# Mutating a minibinder against a Mucilaginibacter nucleotidyltransferase domain protein

The target is a polymerase beta nucleotidyltransferase domain-containing protein from Mucilaginibacter.

Target sequence: MQSIAKYQQLMLPVLKKYQIRRASIFGSVAKGYDTAESDVDLLIETEPGFTLFNLLQLEEEMATLLHKRVDLVEFDAIKQSIKEEVLQSAVVIL

Starting binder: HEEEEEEEEEGGGRSIKEEIRRERSKRRRRAALEYLYELLPEYQQVTDPEERRRLKAKIRKIMRYLSDNPDPDEREVIEFIARALQ

Every structure and outcome here comes from computed predictions, not from measurement.

## Design 1: S15G

S15G is predicted to be harmless, and the starting design remains the incumbent. The binder's Ser15 sits in a loop, where neither serine nor glycine makes lasting contact with the target. Elsewhere, binder Ile62 loses touch with target Phe53 at no evident cost.

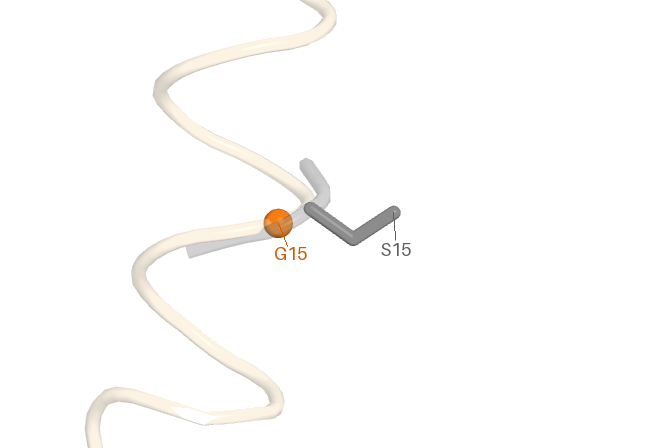
S15G, with the old side chain in gray and the new in orange; target residues, blue in close-ups, are too distant to appear. These views use one predicted model apiece and draw its polar contacts as dashes; a bond that most other predictions lack is treated as absent in the text.

## Design 2: I20M/R27E/A32P/Y35F

I20M/R27E/A32P/Y35F ranks worse and is dropped. In the incumbent's first helix, Ile20 rests against target Val73 and Ile82, Arg27 against target Ala77, and Tyr35 against target Thr51 and Phe53. The mutant cannot be placed reliably, so its contacts are unknown. A proline within a helix is a natural suspect, but any of the four could contribute.

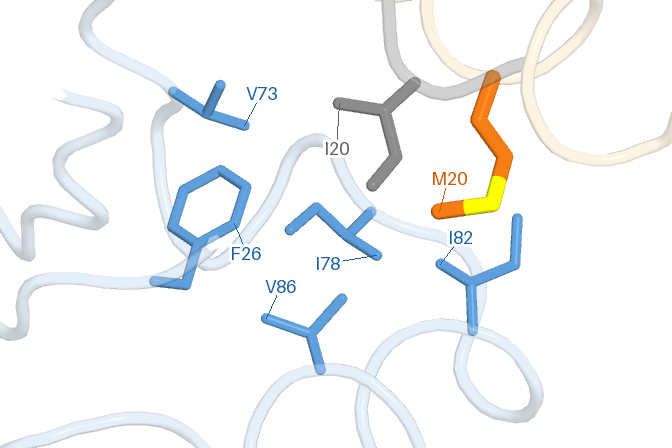
I20M, laid onto the earlier design's pose, with target Phe26, Val73, Ile78, Ile82 and Val86.

## Design 3: R24Q/A32G/Y35I/I62W

R24Q/A32G/Y35I/I62W gives a poorer predicted binder, and the incumbent stands. Binder Arg24 forms salt bridges with target Glu59 and Asp71, which neutral glutamine cannot reproduce. On the second helix, tryptophan may be too bulky for the spot where Ile62 meets target Leu52 and Phe53. Both ideas are tentative, since the mutant's placement is uncertain.

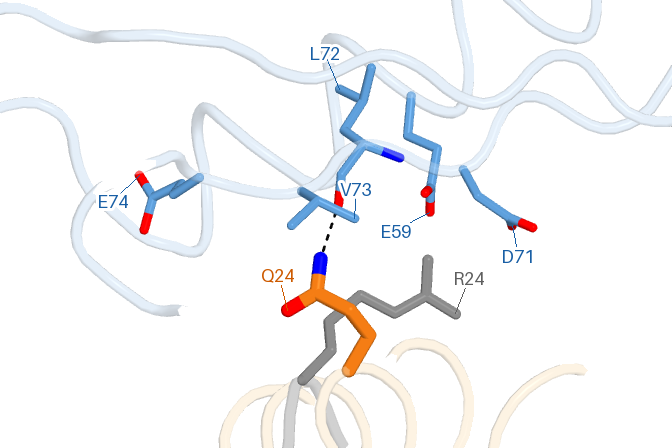
R24Q beside target Glu59, Asp71, Leu72, Val73 and Glu74.

## Design 4: K58E/K61R/Y65F

K58E/K61R/Y65F ranks level with the incumbent and is not kept. All three lie on the binder's second helix. Glu58 leans on target Phe53 as lysine did. Arg61 gives up target Gln57 but preserves the packing against Phe53 and Leu56 and the salt bridge to Glu60. Phe65 still covers target Leu56 and adds Leu52. This face seems tolerant when its packing and charge pair survive.

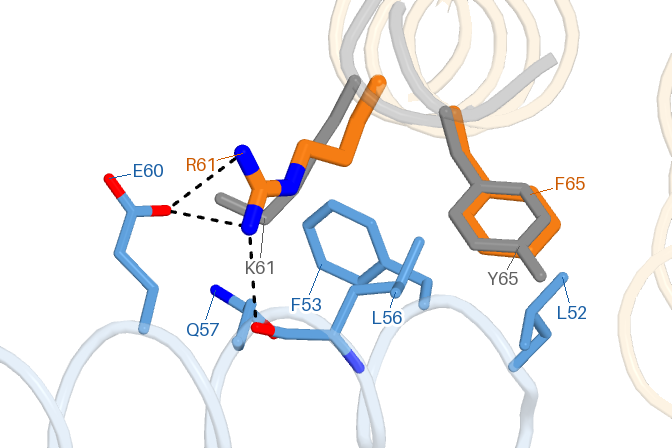
K61R and Y65F with target Leu52, Phe53, Leu56, Gln57 and Glu60.

## Design 5: I16A/K17E/E23Y/Y35H

With I16A/K17E/E23Y/Y35H, the design is less likely to bind, by the model, and is set aside. No dependable complex emerges, leaving only the old contacts as clues. Alanine would shorten the side chain that lies against target Glu85, and K17E would put an acid where lysine paired with target Asp41.

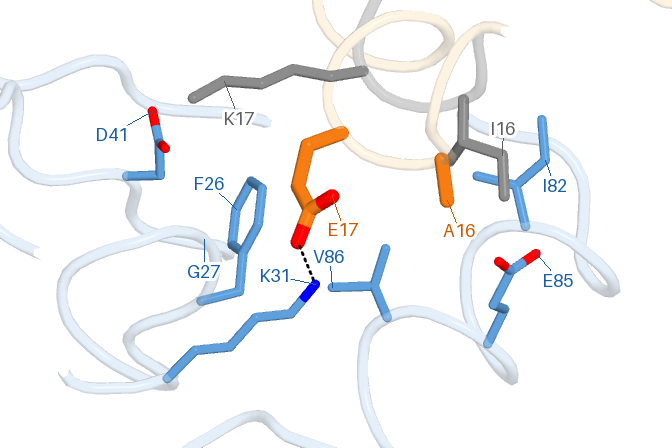
K17E and I16A near target Phe26, Asp41, Ile82 and Glu85.

## Design 6: I16M/K17E/E19R/R28L

I16M/K17E/E19R/R28L is predicted to be harmful and is discarded. It reverses the binder charges that pair with target Asp41 and Lys79. It also removes Arg28, which lies across target Leu52 and Leu55, pairs with Glu59 and hydrogen-bonds to the Leu72 backbone. Leucine could supply only the packing. The mutant has no trustworthy placement, and the blame cannot be divided.

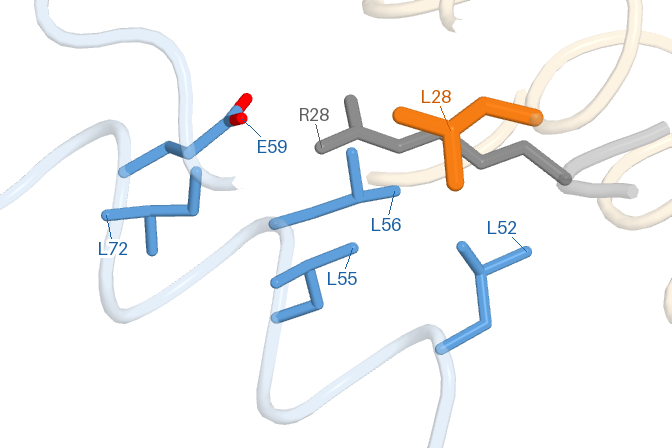
R28L with target Leu52, Leu55, Leu56, Glu59 and Leu72.

## Design 7: R27H/Y35L/K58Q/E79A

R27H/Y35L/K58Q/E79A ranks far better, and all four mutations pass into the new incumbent. His27 keeps arginine's contact with target Ala77 and adds a hydrogen bond to target Glu74. Leu35 holds target Thr51 but no longer reaches Phe53, which binder Gln58 still touches. Position 79, on the binder's third helix, has no stable contact before or after.

The binder's unchanged Glu23 now settles against target Ile78 and Lys79. The first helix may therefore be better seated, though no single mutation can be credited.

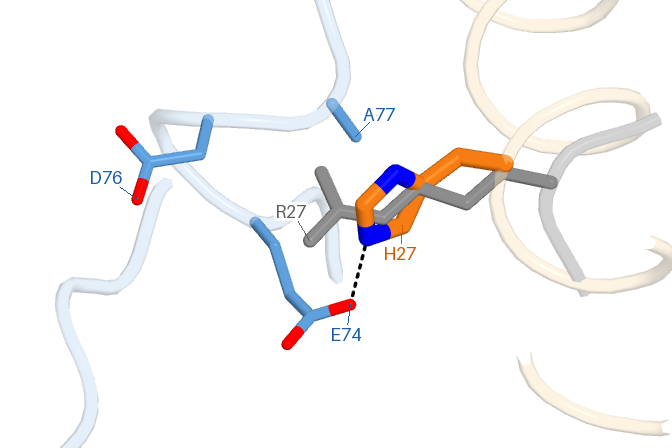
R27H with target Glu74, Asp76 and Ala77.

## Design 8: K17M/E23Q/A31E

K17M/E23Q/A31E makes a far poorer predicted binder and is rejected. Met17 finds target Phe26, and Glu31 reaches target Thr51 and Leu52, hydrogen-bonding to the latter's backbone. But Gln23 only grazes the target loop that glutamate rested on, His27 loses its bond to target Glu74, and Leu35 leaves target Thr51. Fitting a long side chain in place of the binder's small Ala31 may shift the helix, although that mutation is not isolated.

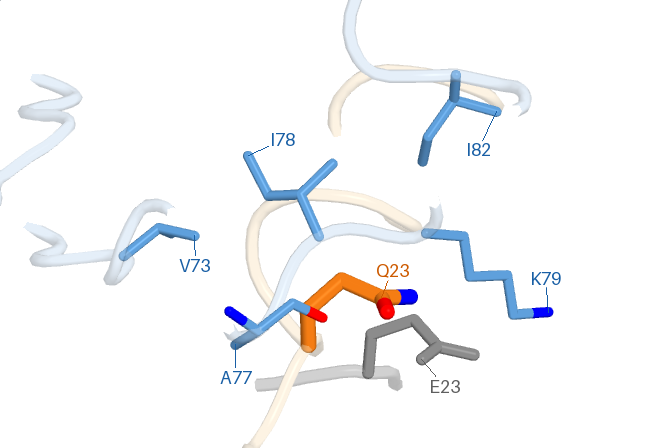
E23Q with target Val73, Ala77, Ile78, Lys79 and Ile82.

## Design 9: E10L/I20V/E23Q

E10L/I20V/E23Q ranks worse, so the incumbent stays. Binder Ile20 spans a hydrophobic patch of target Phe26, Val73, Ile82 and Val86. Valine, one carbon smaller, reaches only the first two, a plausible cost. Gln23 retains glutamate's packing and hydrogen-bonds to the backbone of target Lys79, while loop position 10 stays out of the interface. Other losses include the bond from His27 to target Glu74.

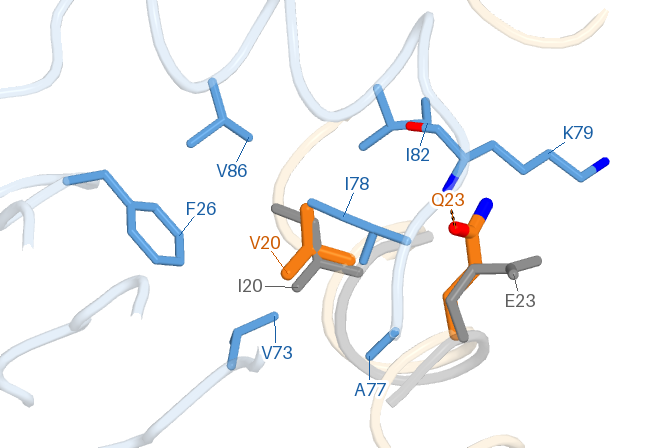
I20V and E23Q with target Phe26, Val73, Ile78, Lys79, Ile82 and Val86.

## Design 10: E9S/E23D/A31S/Q58N

The model finds E9S/E23D/A31S/Q58N less likely to bind, and it is not retained. The shorter Asp23 bonds to the backbone of target Lys79 but packs only against Ile78. Ser31 loses alanine's faint touch on target Leu52, Asn58 keeps target Phe53, and position 9 remains unengaged. Binder Lys61 also lets go of target Leu56 and Glu60, so the cost may be spread over both helices.

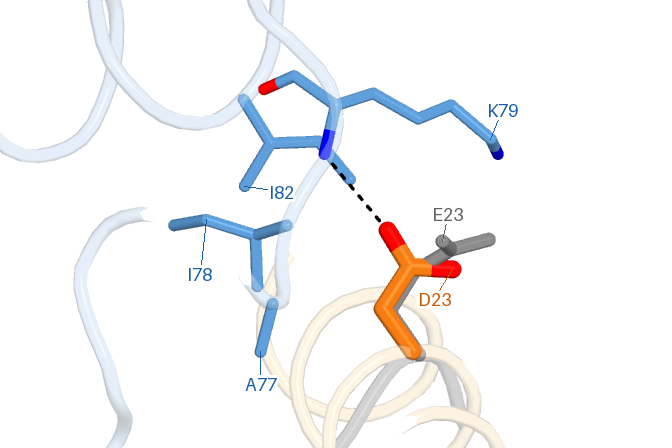
E23D with target Ala77, Ile78, Lys79 and Ile82.

## Design 11: E9A/E10A/E23Q/Q44R

E9A/E10A/E23Q/Q44R is predicted to be harmful and goes no further. Of these binder positions, only 23 steadily contacts the target, and glutamine again adds a bond to the target's Lys79 backbone. Meanwhile Leu35 trades target Thr51 for Phe53, and Lys61 loses target Leu56 and Glu60. All four mutations make the binder more positive, which might also matter.

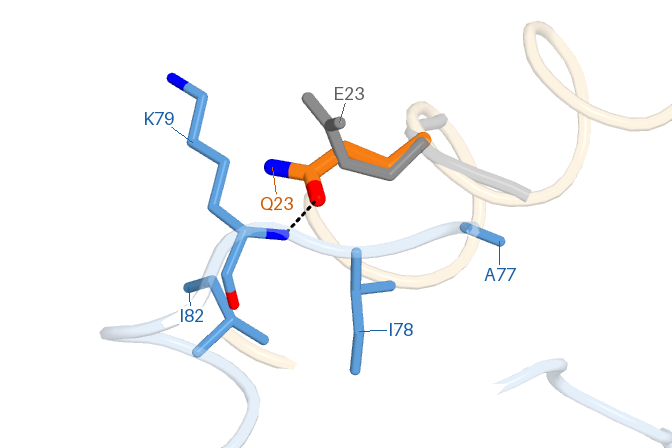
E23Q beside target Ala77, Ile78, Lys79 and Ile82.

## Design 12: E23V

E23V ranks far worse, leaving the incumbent in place. Glutamate lay against target Ile78 and Lys79, whereas with valine the model cannot settle on a binding position. Valine is short, branched near the backbone and less suited to a helix, so it may fail both to reach that loop and to support the local structure.

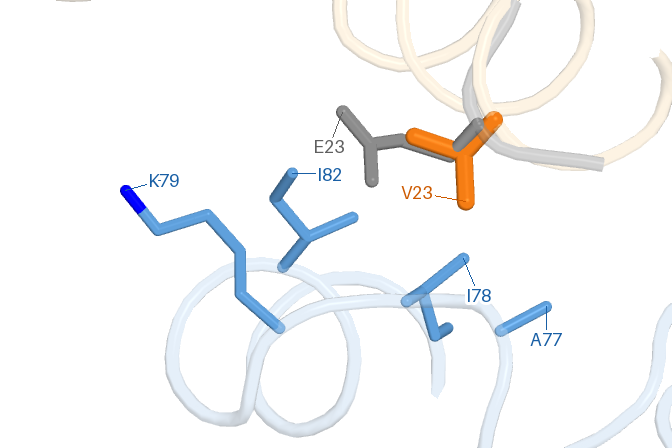
E23V with target Ala77, Ile78, Lys79 and Ile82.

## Design 13: D71S

D71S is predicted to be helpful and joins the incumbent. The binder's residue 71 lies in a loop and makes no persistent target contact as either aspartate or serine. Elsewhere, binder Glu19 gains a salt bridge to target Lys79, while His27 loses its bond to target Glu74. These indirect changes do not clearly explain the gain.

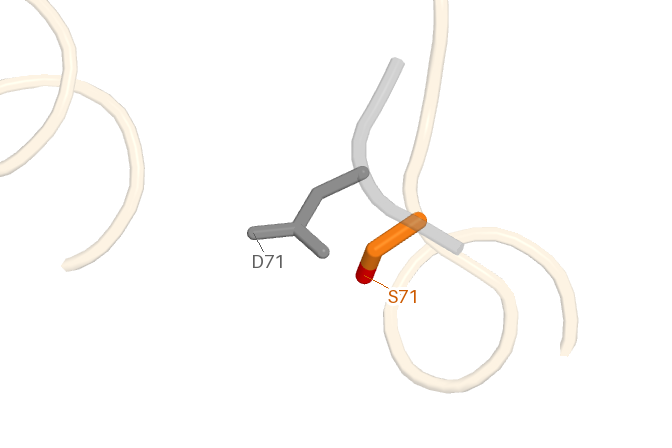
D71S, with no target residue near enough to draw.

## Design 14: E23Q

E23Q alone yields a poorer predicted binder and is not adopted. Glutamine keeps the packing against target Ile78 and Lys79 and adds the backbone hydrogen bond. However, binder Glu19 loses its salt bridge to target Lys79, and Arg24 stops packing against target Asp71. The new bond apparently does not repay those losses, or the removal of a negative charge near the lysine.

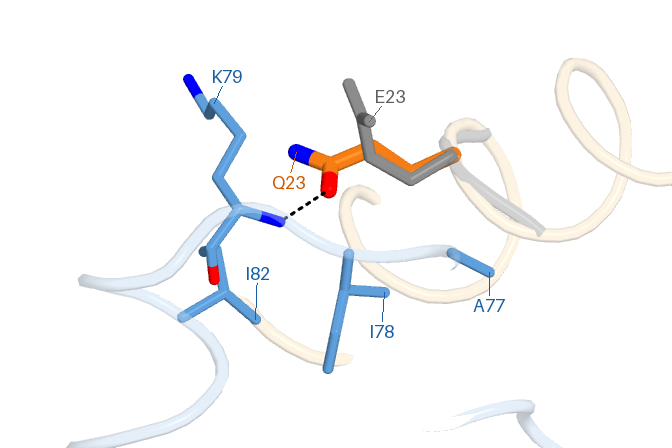
E23Q facing target Ala77, Ile78, Lys79 and Ile82.

## Design 15: A32V

A32V leaves the design far less likely to bind, by the model, and is dropped. Ala32, on the binder's first helix, only brushes target Leu52, yet the valine mutant has no reliable placement. There is probably too little room for a branched side chain, either against the target or within the binder.

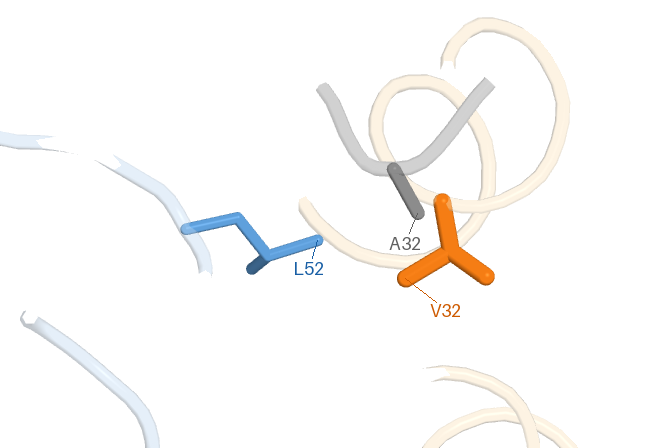
A32V beside target Leu52.

## Design 16: E19V/E23Q/R30E/K61A

E19V/E23Q/R30E/K61A ranks worse, and the incumbent holds. Val19 still touches target Ile82 but cannot pair with Lys79. Ala61 retains target Phe53 while losing Leu56 and the salt bridge to Glu60. Gln23 makes its backbone bond, and position 30 stays clear of the target. Two lost salt bridges could contribute, though E23Q is already unfavorable alone.

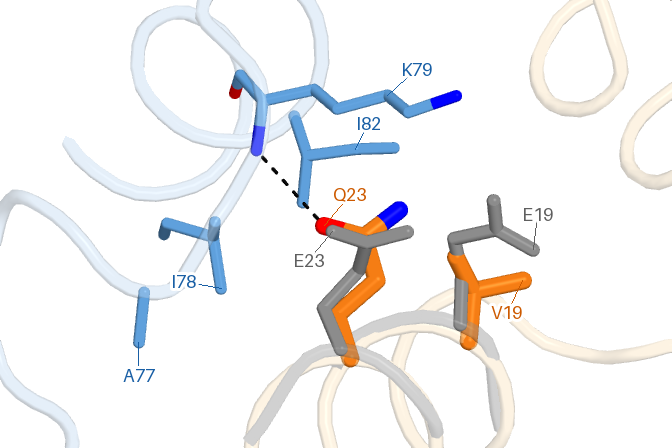
E23Q and E19V with target Ala77, Ile78, Lys79 and Ile82.

## Design 17: K17M/E23Q/L35E

K17M/E23Q/L35E is a better predicted binder and becomes the incumbent. Where Lys17 had no stable partner, Met17 lies against target Phe26 and Gly27. Leu35 touched only target Thr51, but Glu35 also packs against target Leu52 and hydrogen-bonds to the backbone of Leu52 and Phe53. These residues begin a target helix, whose exposed amide groups should suit a carboxylate.

Gln23 bonds to the backbone of target Lys79, while the salt bridges from binder Glu19 and Arg24 to target Lys79 and Glu59, respectively, disappear. Since E23Q alone hurt the same incumbent, the gain probably comes from Met17, Glu35 or both.

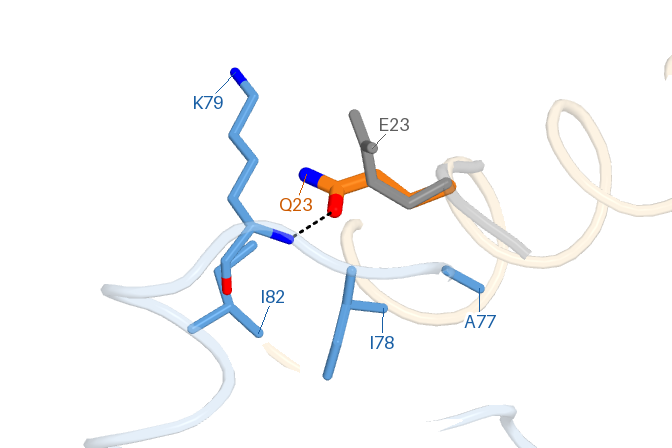
E23Q near target Ala77, Ile78, Lys79 and Ile82.

## Design 18: A32G/I62V/M63A

A32G/I62V/M63A is predicted to be harmless but is not carried forward. Gly32 skims target Leu52 as alanine did, Val62 preserves the contact with target Phe53, and position 63 remains outside the interface. Binder Glu35 loses its packing against target Leu52 without apparent penalty. Tolerance of glycine at 32 fits the idea that space there is limited.

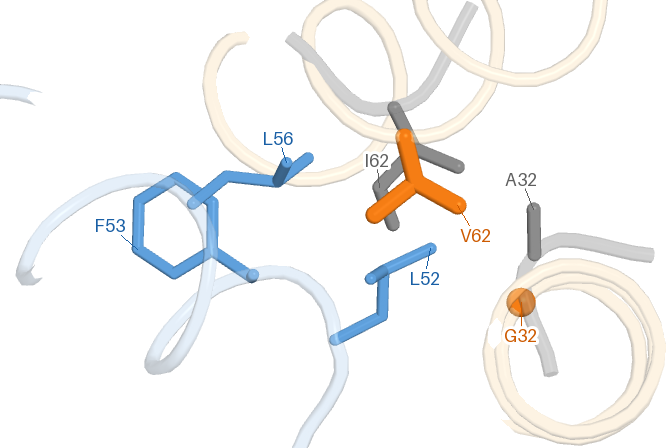
I62V and A32G with target Leu52, Phe53 and Leu56.

## Design 19: I16L/M17K/R28K/K61V

I16L/M17K/R28K/K61V ranks worse and is not kept. Leu16 preserves the contacts with target Ile82 and Glu85, but Lys17 gives up target Phe26 and Gly27. Lys28 retains arginine's packing and salt bridge yet loses the bond to the backbone of target Leu72. Val61 holds only target Phe53, shedding Leu56, Gln57 and Glu60. New packing by binder Ala31, Ala32 and Ile62 against target Leu52 apparently fails to compensate.

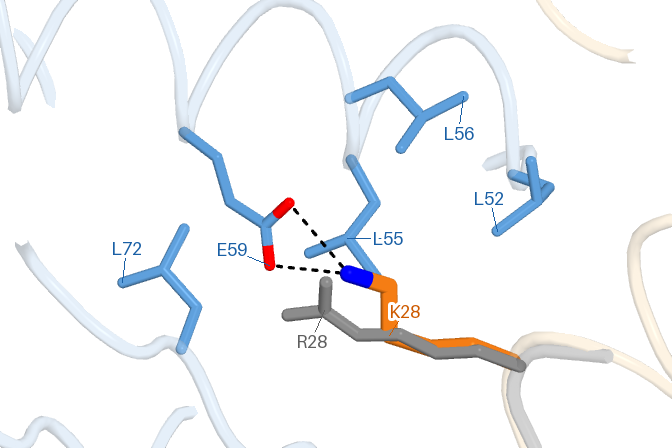
R28K with target Leu52, Leu55, Leu56, Glu59 and Leu72.

## The final design

Design 17 is the best overall, ranking far better than the start, with a confidently predicted interface. Relative to the starting binder, it carries K17M/E23Q/R27H/Y35E/K58Q/D71S/E79A.

Final binder: HEEEEEEEEEGGGRSIMEEIRRQRSKHRRRAALEELYELLPEYQQVTDPEERRRLKAQIRKIMRYLSDNPSPDEREVIAFIARALQ

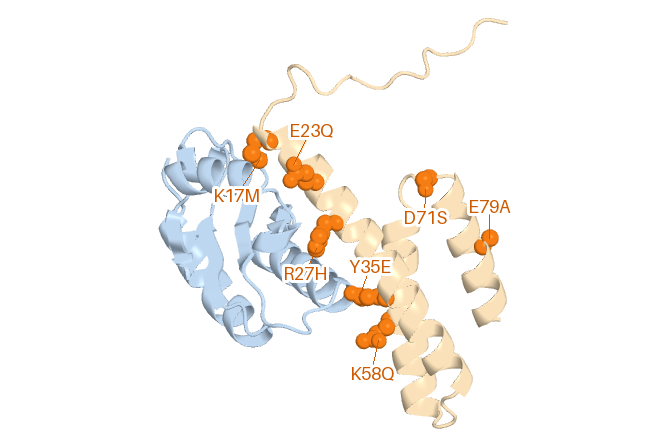
The final complex, with the target in pale blue, the binder in pale orange and side chains that differ from the start as orange spheres.

## What this target wants from a binder

The predictions favor a long first helix that combines hydrophobic packing with bonds to the target backbone. Binder Ile20 covers target Phe26, Val73, Ile82 and Val86, flanked by nonpolar Ile16 and Met17. Arg24 and Arg28 pair with target Asp71 and Glu59, respectively, and Arg28 also bonds to the backbone of target Leu72. His27 rests on target Ala77, and Glu35 appears to cap the target helix at Leu52 and Phe53. Most of these preferences are inferred from grouped mutations.

On the binder's second helix, the favored designs have a long, positive side chain at 61 to cross target Leu56 and reach Glu60. Positions 58, 62 and 65 tolerate some variation while covering target Phe53 and Leu56.

Single mutations give the clearest guidance. Binder position 32 is predicted to need a small residue, and position 23 prefers glutamate to glutamine when compared directly, even though the best design carries glutamine. Valine at either site is predicted to be very harmful. More tentatively, the predictions argue against shrinking binder Ile20, putting a long side chain at 31, placing proline in the first helix or removing the interface's charge pairs.